# Replacements in a minibinder against a Kangiella DUF2059 protein

The target was a DUF2059 domain-containing protein from Kangiella, or possibly one domain of it.

Target sequence: MKLTQSLALFFFVILGSSASLANDQGQSNDAHTQAIIDILDAIDTPNITRRAMMNSFAQDTSGDISDEFANCVNQNLTDDMLYEMFIPVYRTNLDQNTTANLAEFFQTETGKKFGIIVRIQTGEDLPMPNMTAEDMRVYTQYENDILSLGNDQLVADAEAAGMQMGMQLGLDCADSL

Starting binder: MVIVFFAAARIFRLLREAIDPIEELMDDNREPSPEELREIVDKSKEKWNRLVREYSKKFKKIFKKKR

The two are predicted to dock like this:
Amino acid sequence: MKLTQSLALFFFVILGSSASLANDQGQSNDAHTQAIIDILDAIDTPNITRRAMMNSFAQDTSGDISDEFANCVNQNLTDDMLYEMFIPVYRTNLDQNTTANLAEFFQTETGKKFGIIVRIQTGEDLPMPNMTAEDMRVYTQYENDILSLGNDQLVADAEAAGMQMGMQLGLDCADSL
Amino acid sequence: MVIVFFAAARIFRLLREAIDPIEELMDDNREPSPEELREIVDKSKEKWNRLVREYSKKFKKIFKKKR
Repeated sequence: MKLTQSLALFFFVILGSSASLANDQGQSNDAHTQAIIDILDAIDTPNITRRAMMNSFAQDTSGDISDEFANCVNQNLTDDMLYEMFIPVYRTNLDQNTTANLAEFFQTETGKKFGIIVRIQTGEDLPMPNMTAEDMRVYTQYENDILSLGNDQLVADAEAAGMQMGMQLGLDCADSL
Repeated sequence: MVIVFFAAARIFRLLREAIDPIEELMDDNREPSPEELREIVDKSKEKWNRLVREYSKKFKKIFKKKR
């Protein structure tokens, strides 16, 4: 009895600490996380982000940003870093049911058209989809879920997370040059 | 880098800039013509381009070239 009580306390302390750290890892492999990944993939979020960055660097005519620094940032900004940044923000701000509905929406014919519109809006050269009354009826079924993607708190949290990761990447590249 | 993540945070709000005018047409029992949809989307492309320029200015302030 005394030995089993000591093992339980020791095991509980270790599990408590590991659970605190490992909880994010376990959640990153669940259905909630997978739905978030599917949403981000539906509009090609990593490529939108890279196009914006590359356009920003290409427009720098002042020489304030060296070619070596820009190349370092471009080479080290990976899809995995982008997902690792966005996933916790979306998990905090959207519940599992909302993310499941959004992932479902973007798999519909209508949702794919809306994904194409976002890609065109951000500079991708694609044919404009044909939008119909049926598409708007499908949109209406998911309207509340779609509106939550742009809510103020989600956007504020995404901007804060992006600033933190961008500063870290910028510092890492500055130190390595 | 900061610039890139500000732009990404606004992607889904940009989608709403296209949805609202399309909904207005549908409320009037009209589907958008290809030309009308292109005009709607072109306005939001302009908003995107402004966002990228604004973030470029903030980036230059934060990450100056070392000499």

All structures and effects on binding described here were computed, not measured.

## p.Phe12Leu

Phe12, in the binder's first helix, sat among the target's Ile43, Tyr90, Phe106 and Leu149. Replacing it with leucine was expected to reduce affinity, so the starting design remained the current lead. Leucine no longer reached target Phe106, suggesting that it underfilled this hydrophobic pocket.

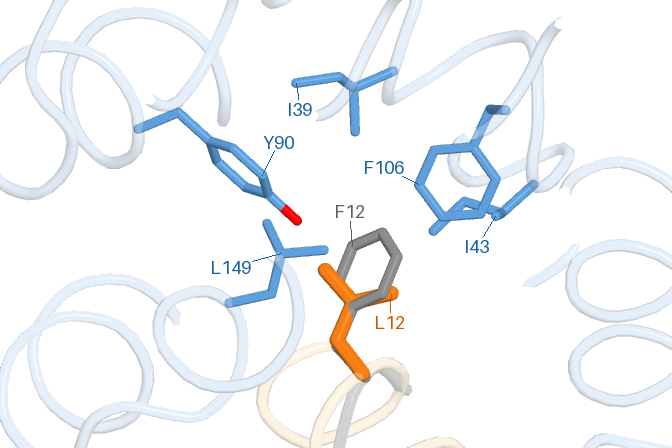
p.Phe12Leu among target Ile43, Tyr90, Phe106 and Leu149, with the old side chain gray, the new one orange and target residues blue. Each close-up shows one of several predicted models, with close polar atoms joined by dashes; only those that persist from model to model count as bonds in the text.

## p.Arg16Ile

One turn along, binder Arg16 rested against target Leu147. Isoleucine here was expected to enhance affinity, and this mutant became the current lead. It touched both Ile146 and Leu147 of the target, a greasy patch that probably suited a branched hydrocarbon better than a charge.

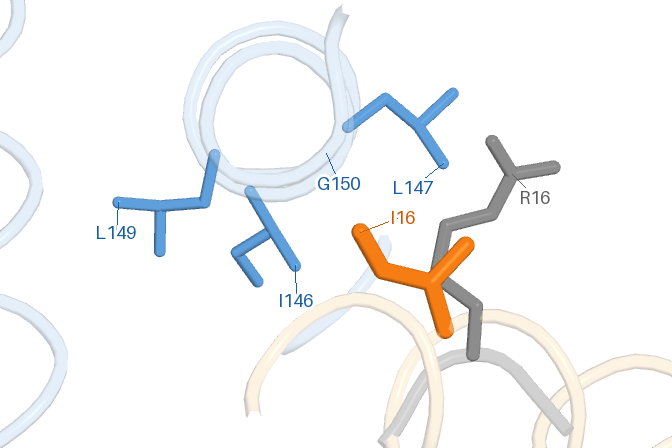
p.Arg16Ile beside target Ile146 and Leu147.

## p.Val4Pro

Val4, in the binder's N-terminal loop, touched target Met53. The expected effect of proline was enhanced affinity, and it was carried forward. Pro4 added contact with target Ala52, and its ring may have stiffened the approach to the first helix.

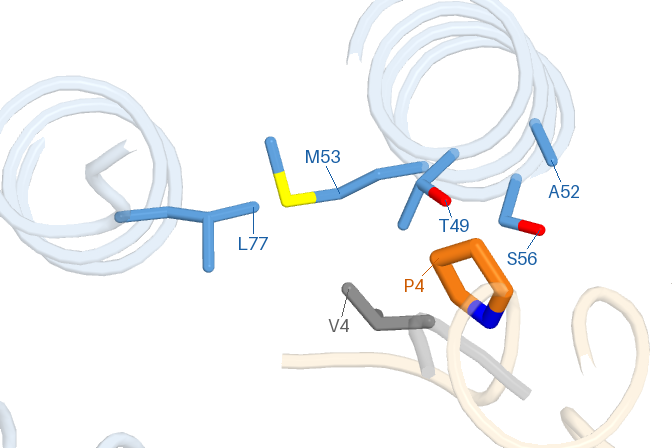
p.Val4Pro near target Ala52, Met53 and Ser56.

## p.Met1Lys

The binder's first residue lay against target Phe69 and Gly170. With lysine there, affinity was expected to fall, and methionine stayed. Lys1 found no lasting hold on the target, plausibly because its charged tip preferred water to that nonpolar surface.

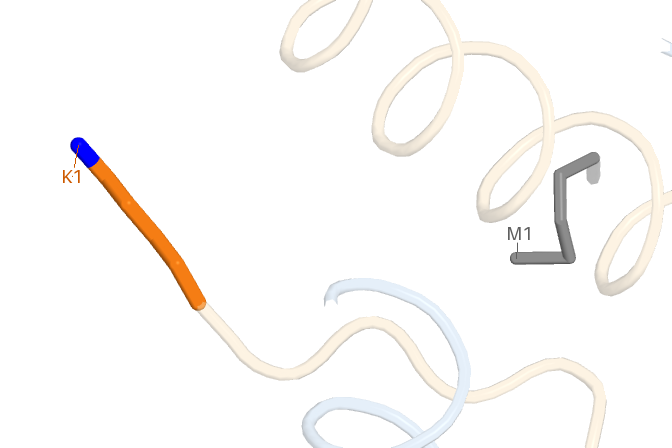
p.Met1Lys, with the old binder laid onto the new pose and no target residue close enough to draw.

## p.Arg53Gln

Arg53, in the binder's second helix, only grazed target Gln59. Glutamine was expected to leave affinity about the same and was not adopted. It formed a hydrogen bond to Gln59, but such a bond may gain little over bonding to water.

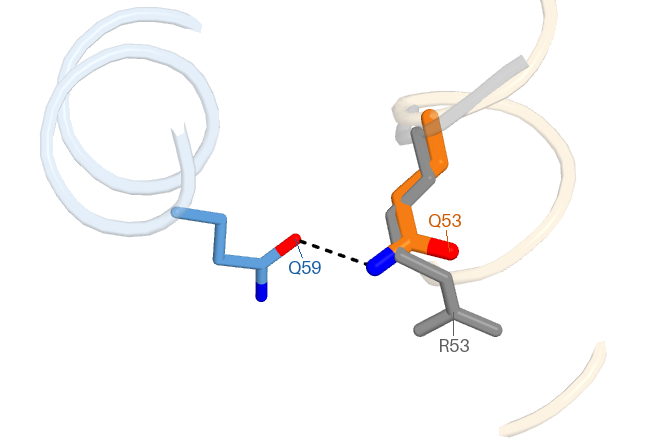
p.Arg53Gln next to target Gln59.

## p.Phe5Tyr

Binder Phe5 nestled among target Thr49, Leu77, Leu82, Met85, Gly162, Met165 and Gly166. Little change in affinity was expected from tyrosine, and the current lead stood. The ring kept all these neighbours except Thr49, so the site apparently tolerated a hydroxyl without rewarding it.

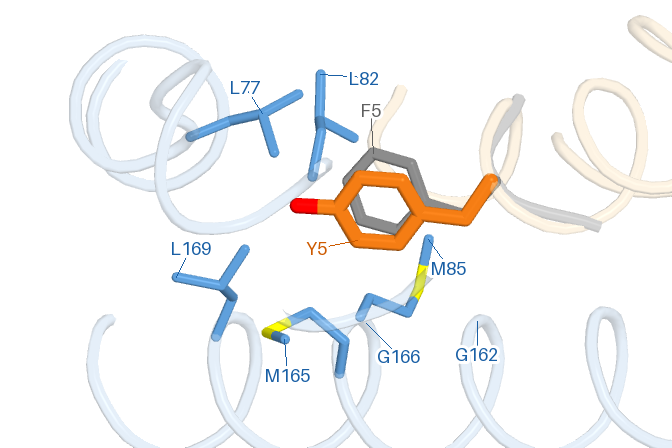
p.Phe5Tyr among target Leu77, Leu82, Met85 and Met165.

## p.Ala8Phe and p.Ala9Gly

In the binder's first helix, Ala8 touched target Phe86, while Ala9 met target Ala158 and Glu159. Together, these replacements were expected to enhance affinity, and both entered the current lead. Phe8 reached target Ile48 and Thr49 as well as Phe86, whereas Gly9 made only faint contact. The ring may have filled spare room, though neither replacement was tested alone.

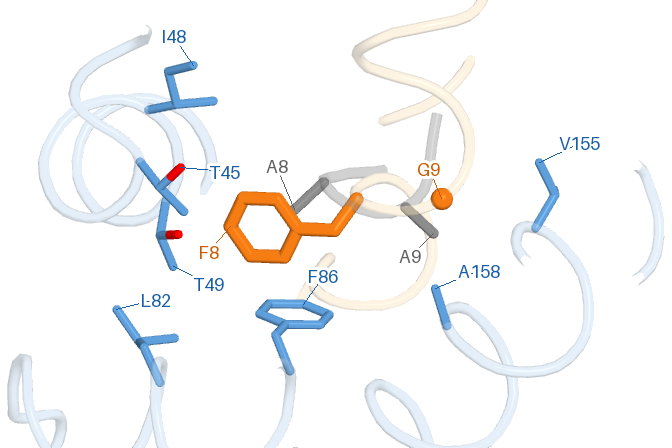
p.Ala8Phe and p.Ala9Gly with target Ile48, Thr49, Phe86 and Ala158.

## p.Phe59Leu

From the binder's second helix, Phe59 covered target Met163, Gly166 and Met167. Leucine was expected to reduce affinity and was dropped. It merely brushed Met167. Glycine leaves a flat spot on a helix, which a broad ring probably covered better.

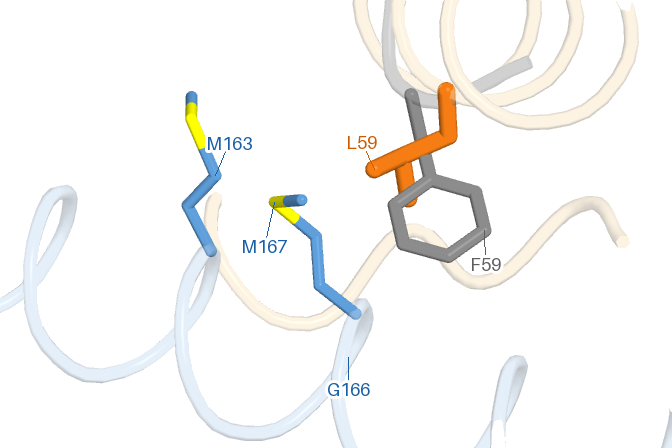
p.Phe59Leu facing target Met163, Gly166 and Met167.

## p.Phe5Leu, p.Phe6Met, p.Arg10Glu and p.Ile62Glu

Binder Phe5 occupied the site around target Leu77 and Met165, and Phe6 lay on target Glu159, Gly162 and Met163. Binder Arg10 touched target Val155 and formed a salt bridge with Glu159, while Ile62 met target Met163 and Met167. Enhanced affinity was expected for the combination, which became the current lead.

Leu5 touched target Met85, Gly162 and Met165, and Met6 kept its predecessor's partners. Glu10 lost the salt bridge, and Glu62 retained only Met163. Elsewhere, binder Lys58 paired with target Glu159, Ile11 reached target Thr122, and Phe8 traded target Ile48 and Thr49 for Leu40. These rearrangements may have outweighed the losses, but no single replacement could be credited.

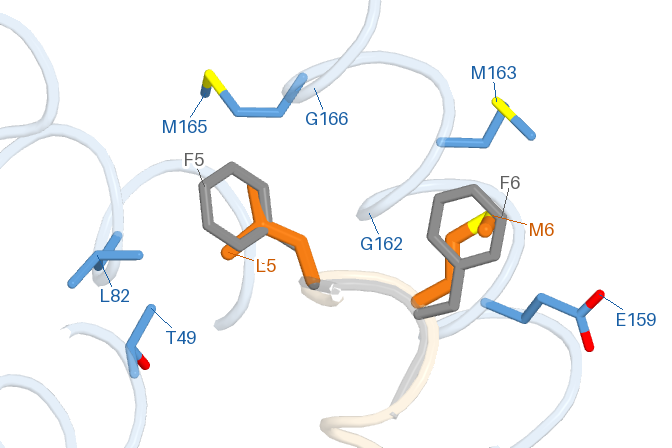
p.Phe5Leu and p.Phe6Met near target Glu159, Gly162, Met163 and Met165.

## p.Leu37Phe, p.Phe59Ala, p.Lys60Arg and p.Phe63Ala

Along the binder's second helix, Leu37 touched target Met128 and Met131, and Lys60 bonded to target Ser62 and Asp64. Binder Phe59 and Phe63 covered the target from Met163 to Leu171. This mutant was expected to reduce affinity sharply and was set aside.

Phe37 gained target Ile117, but both alanines largely lost touch with the target, and Arg60 lacked lysine's hydrogen bond and salt bridge. Removing the rings was a likely contributor, given the earlier result with Leu59.

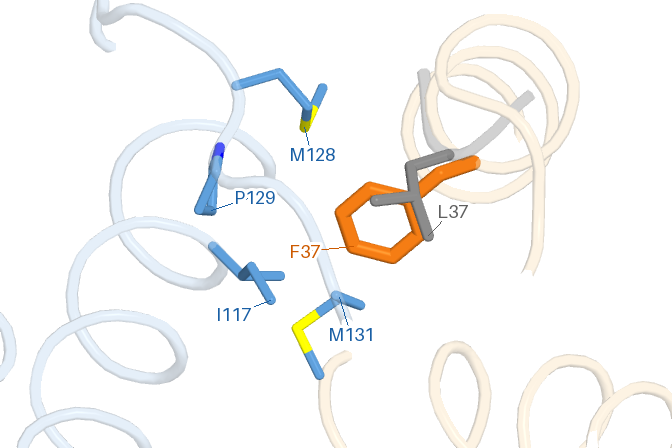
p.Leu37Phe beside target Ile117, Met128 and Met131.

## p.Leu15Thr and p.Leu37Met

Binder Leu15 leaned on target Phe114 and Val118, its backbone bonded to Gln121, while Leu37 met the target's Met128 and Met131. A large reduction in affinity was expected from the pair, and neither was kept. Met37 preserved its partners, but Thr15 lost Phe114 despite bonding to Gln121, and the binder shifted. A small polar residue may have suited this hydrophobic spot poorly, although its effect was not isolated.

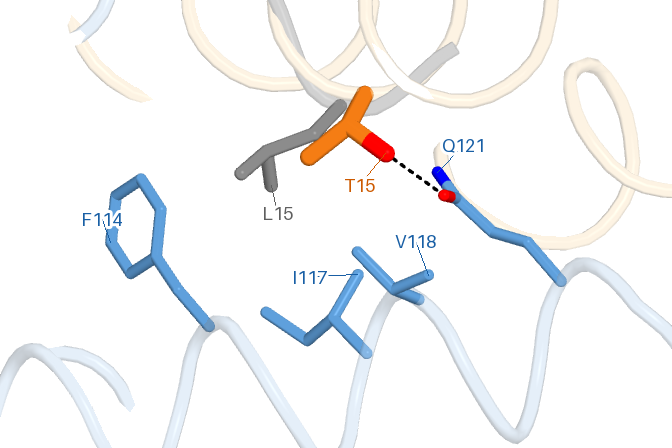
p.Leu15Thr near target Phe114, Val118 and Gln121.

## p.Ile3Val

Ile3, in the binder's N-terminal loop, touched target Val73 and Gly166. Valine was expected to make little difference to affinity, so isoleucine remained. The shorter side chain lost those contacts, suggesting that they contributed little.

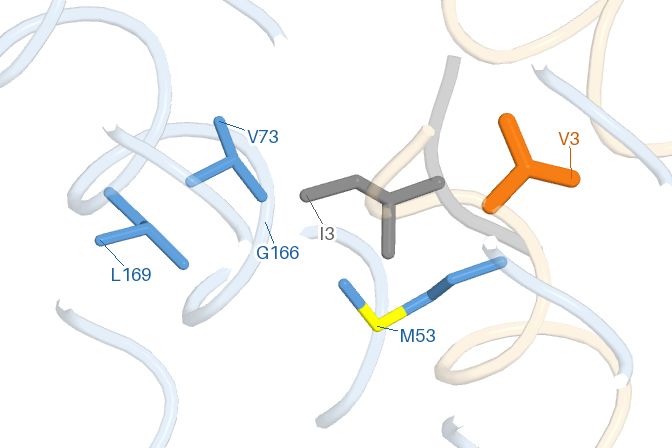
p.Ile3Val near target Val73 and Gly166.

## p.Phe12Leu and p.Tyr55Trp

Binder Phe12 filled its pocket, now including target Ile39, and Tyr55 in the second helix hydrogen-bonded to target Glu159. Affinity was expected to drop steeply with both replaced, and the current lead held. Leu12 missed target Ile39 and Phe106, and Trp55 lost the hydrogen bond. Leucine had already fared poorly in the starting design, so both losses may have mattered.

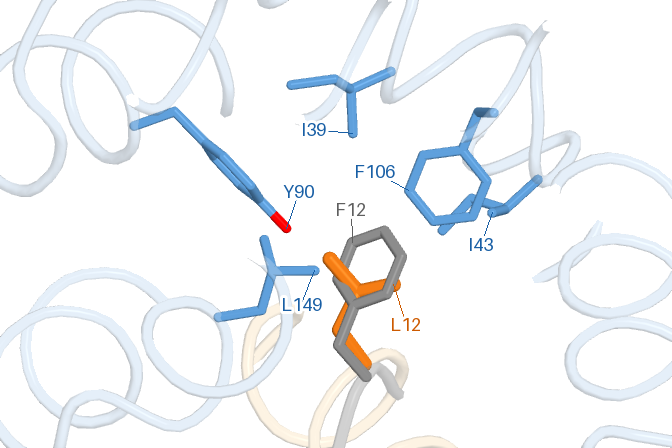
p.Phe12Leu surrounded by target Ile39, Ile43, Tyr90, Phe106 and Leu149.

## p.Phe12Trp and p.Glu23Lys

This mutant changed the same pocket residue along with binder Glu23, which touched target Met136 from late in the first helix. Expected affinity was essentially unchanged, and neither replacement was retained. Trp12 reached target Phe106 and hydrogen-bonded to Tyr90, while Lys23 added target Tyr139. The pocket seemed to accept a larger ring, though opposing effects could have cancelled.

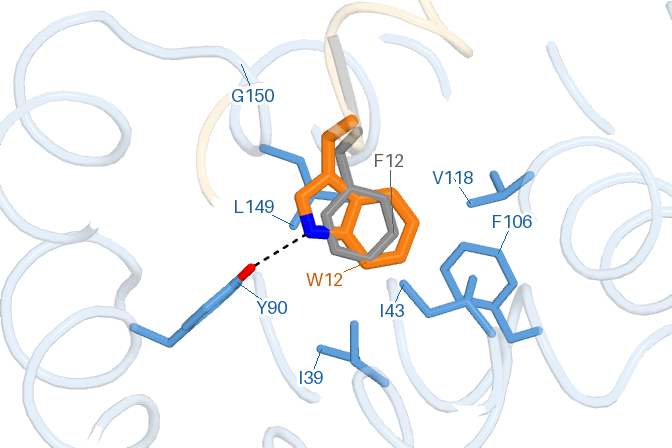
p.Phe12Trp among target Ile43, Tyr90, Phe106 and Leu149.

## p.Arg38Ala

Arg38, in the binder's second helix, touched target Met128 and hydrogen-bonded to the backbone of target Leu126. No appreciable change in affinity was expected with alanine, and the current lead stayed. Ala38 only skimmed Met128, so arginine's grip on this loop was probably dispensable.

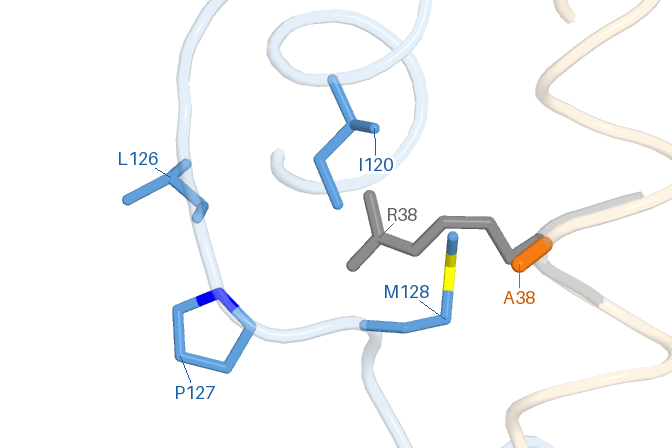
p.Arg38Ala beside target Leu126 and Met128.

## p.Ile3Lys

Here lysine replaced binder Ile3, the neighbour of target Val73 and Gly166. It was expected to reduce affinity greatly and was discarded. Lys3 instead hydrogen-bonded to target Ser56. Since valine had lost the same contacts harmlessly, the likelier problem was a long, charged side chain in nonpolar surroundings.

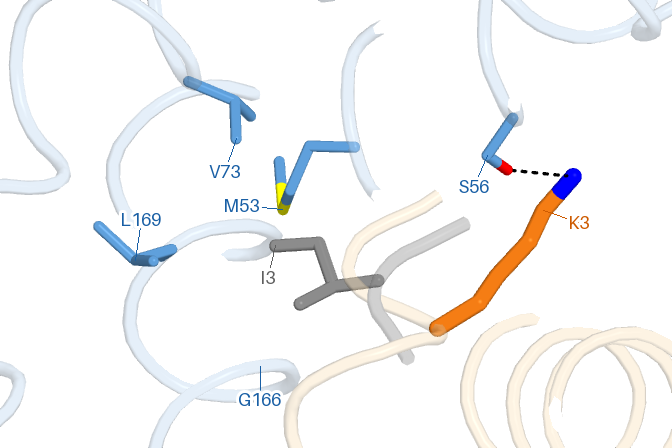
p.Ile3Lys near target Met53, Ser56 and Val73.

## p.Ala18Val, p.Ile19Pro, p.Leu37Ala and p.Ser44Gly

In the binder's first helix, Ala18 grazed target Gln121 and Ile19 lay against target Phe114 and Tyr139. In its second, Leu37 touched target Met128 and Met131, and Ser44 hydrogen-bonded to target Gln121. The set was expected to reduce affinity substantially and was not carried forward.

Val18 gained target Val118, but the other positions kept only glancing contacts, and the binder moved. Proline and glycine can both destabilize helices, which may have compounded the lost packing.

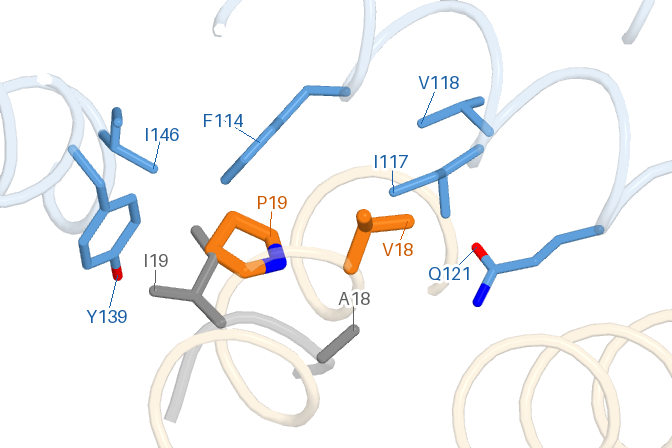
p.Ile19Pro and p.Ala18Val near target Phe114, Val118, Gln121 and Tyr139, with the old binder laid onto the new pose.

## The final design

The best design carried p.Val4Pro, p.Phe5Leu, p.Phe6Met, p.Ala8Phe, p.Ala9Gly, p.Arg10Glu, p.Arg16Ile and p.Ile62Glu. It was expected to enhance affinity greatly over the starting binder, and its interface was predicted with confidence.

Final binder: MVIPLMAFGEIFRLLIEAIDPIEELMDDNREPSPEELREIVDKSKEKWNRLVREYSKKFKKEFKKKR

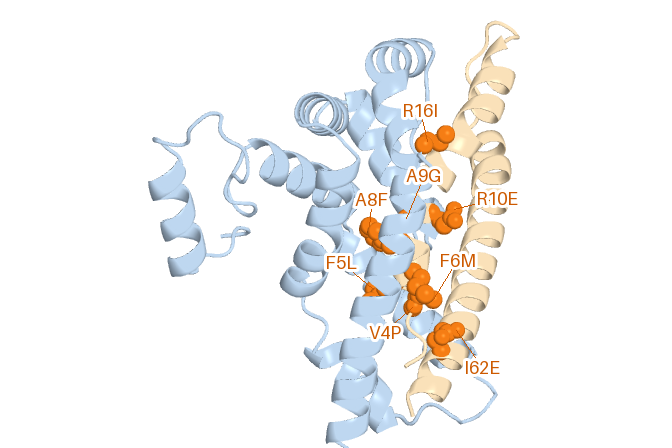
The final complex, with the target pale blue, the binder pale orange and side chains that differ from the start as orange spheres.

## What this target wants

The predictions favored broad hydrophobic contact from both binder helices. The clearest preferences were an aromatic ring at binder position 12 reaching target Phe106, isoleucine at 16 against target Ile146 and Leu147, and phenylalanine at 59 over target Gly166. The N-terminal loop did best with proline at 4 and nonpolar residues at 1 and 3.

Combined replacements gave less certain support for binder Phe8, Leu15, Ile19 and Phe63, and for the polar contacts of Ser44, Tyr55 and Lys60. Binder positions 38 and 53 appeared tolerant, and position 5 accommodated phenylalanine, tyrosine or, alongside other changes, leucine.

The predictions argued against lysine at binder positions 1 and 3, shrinking the rings at 12 and 59, and probably proline in the middle of a helix. A new hydrogen bond alone was not enough to raise expected affinity.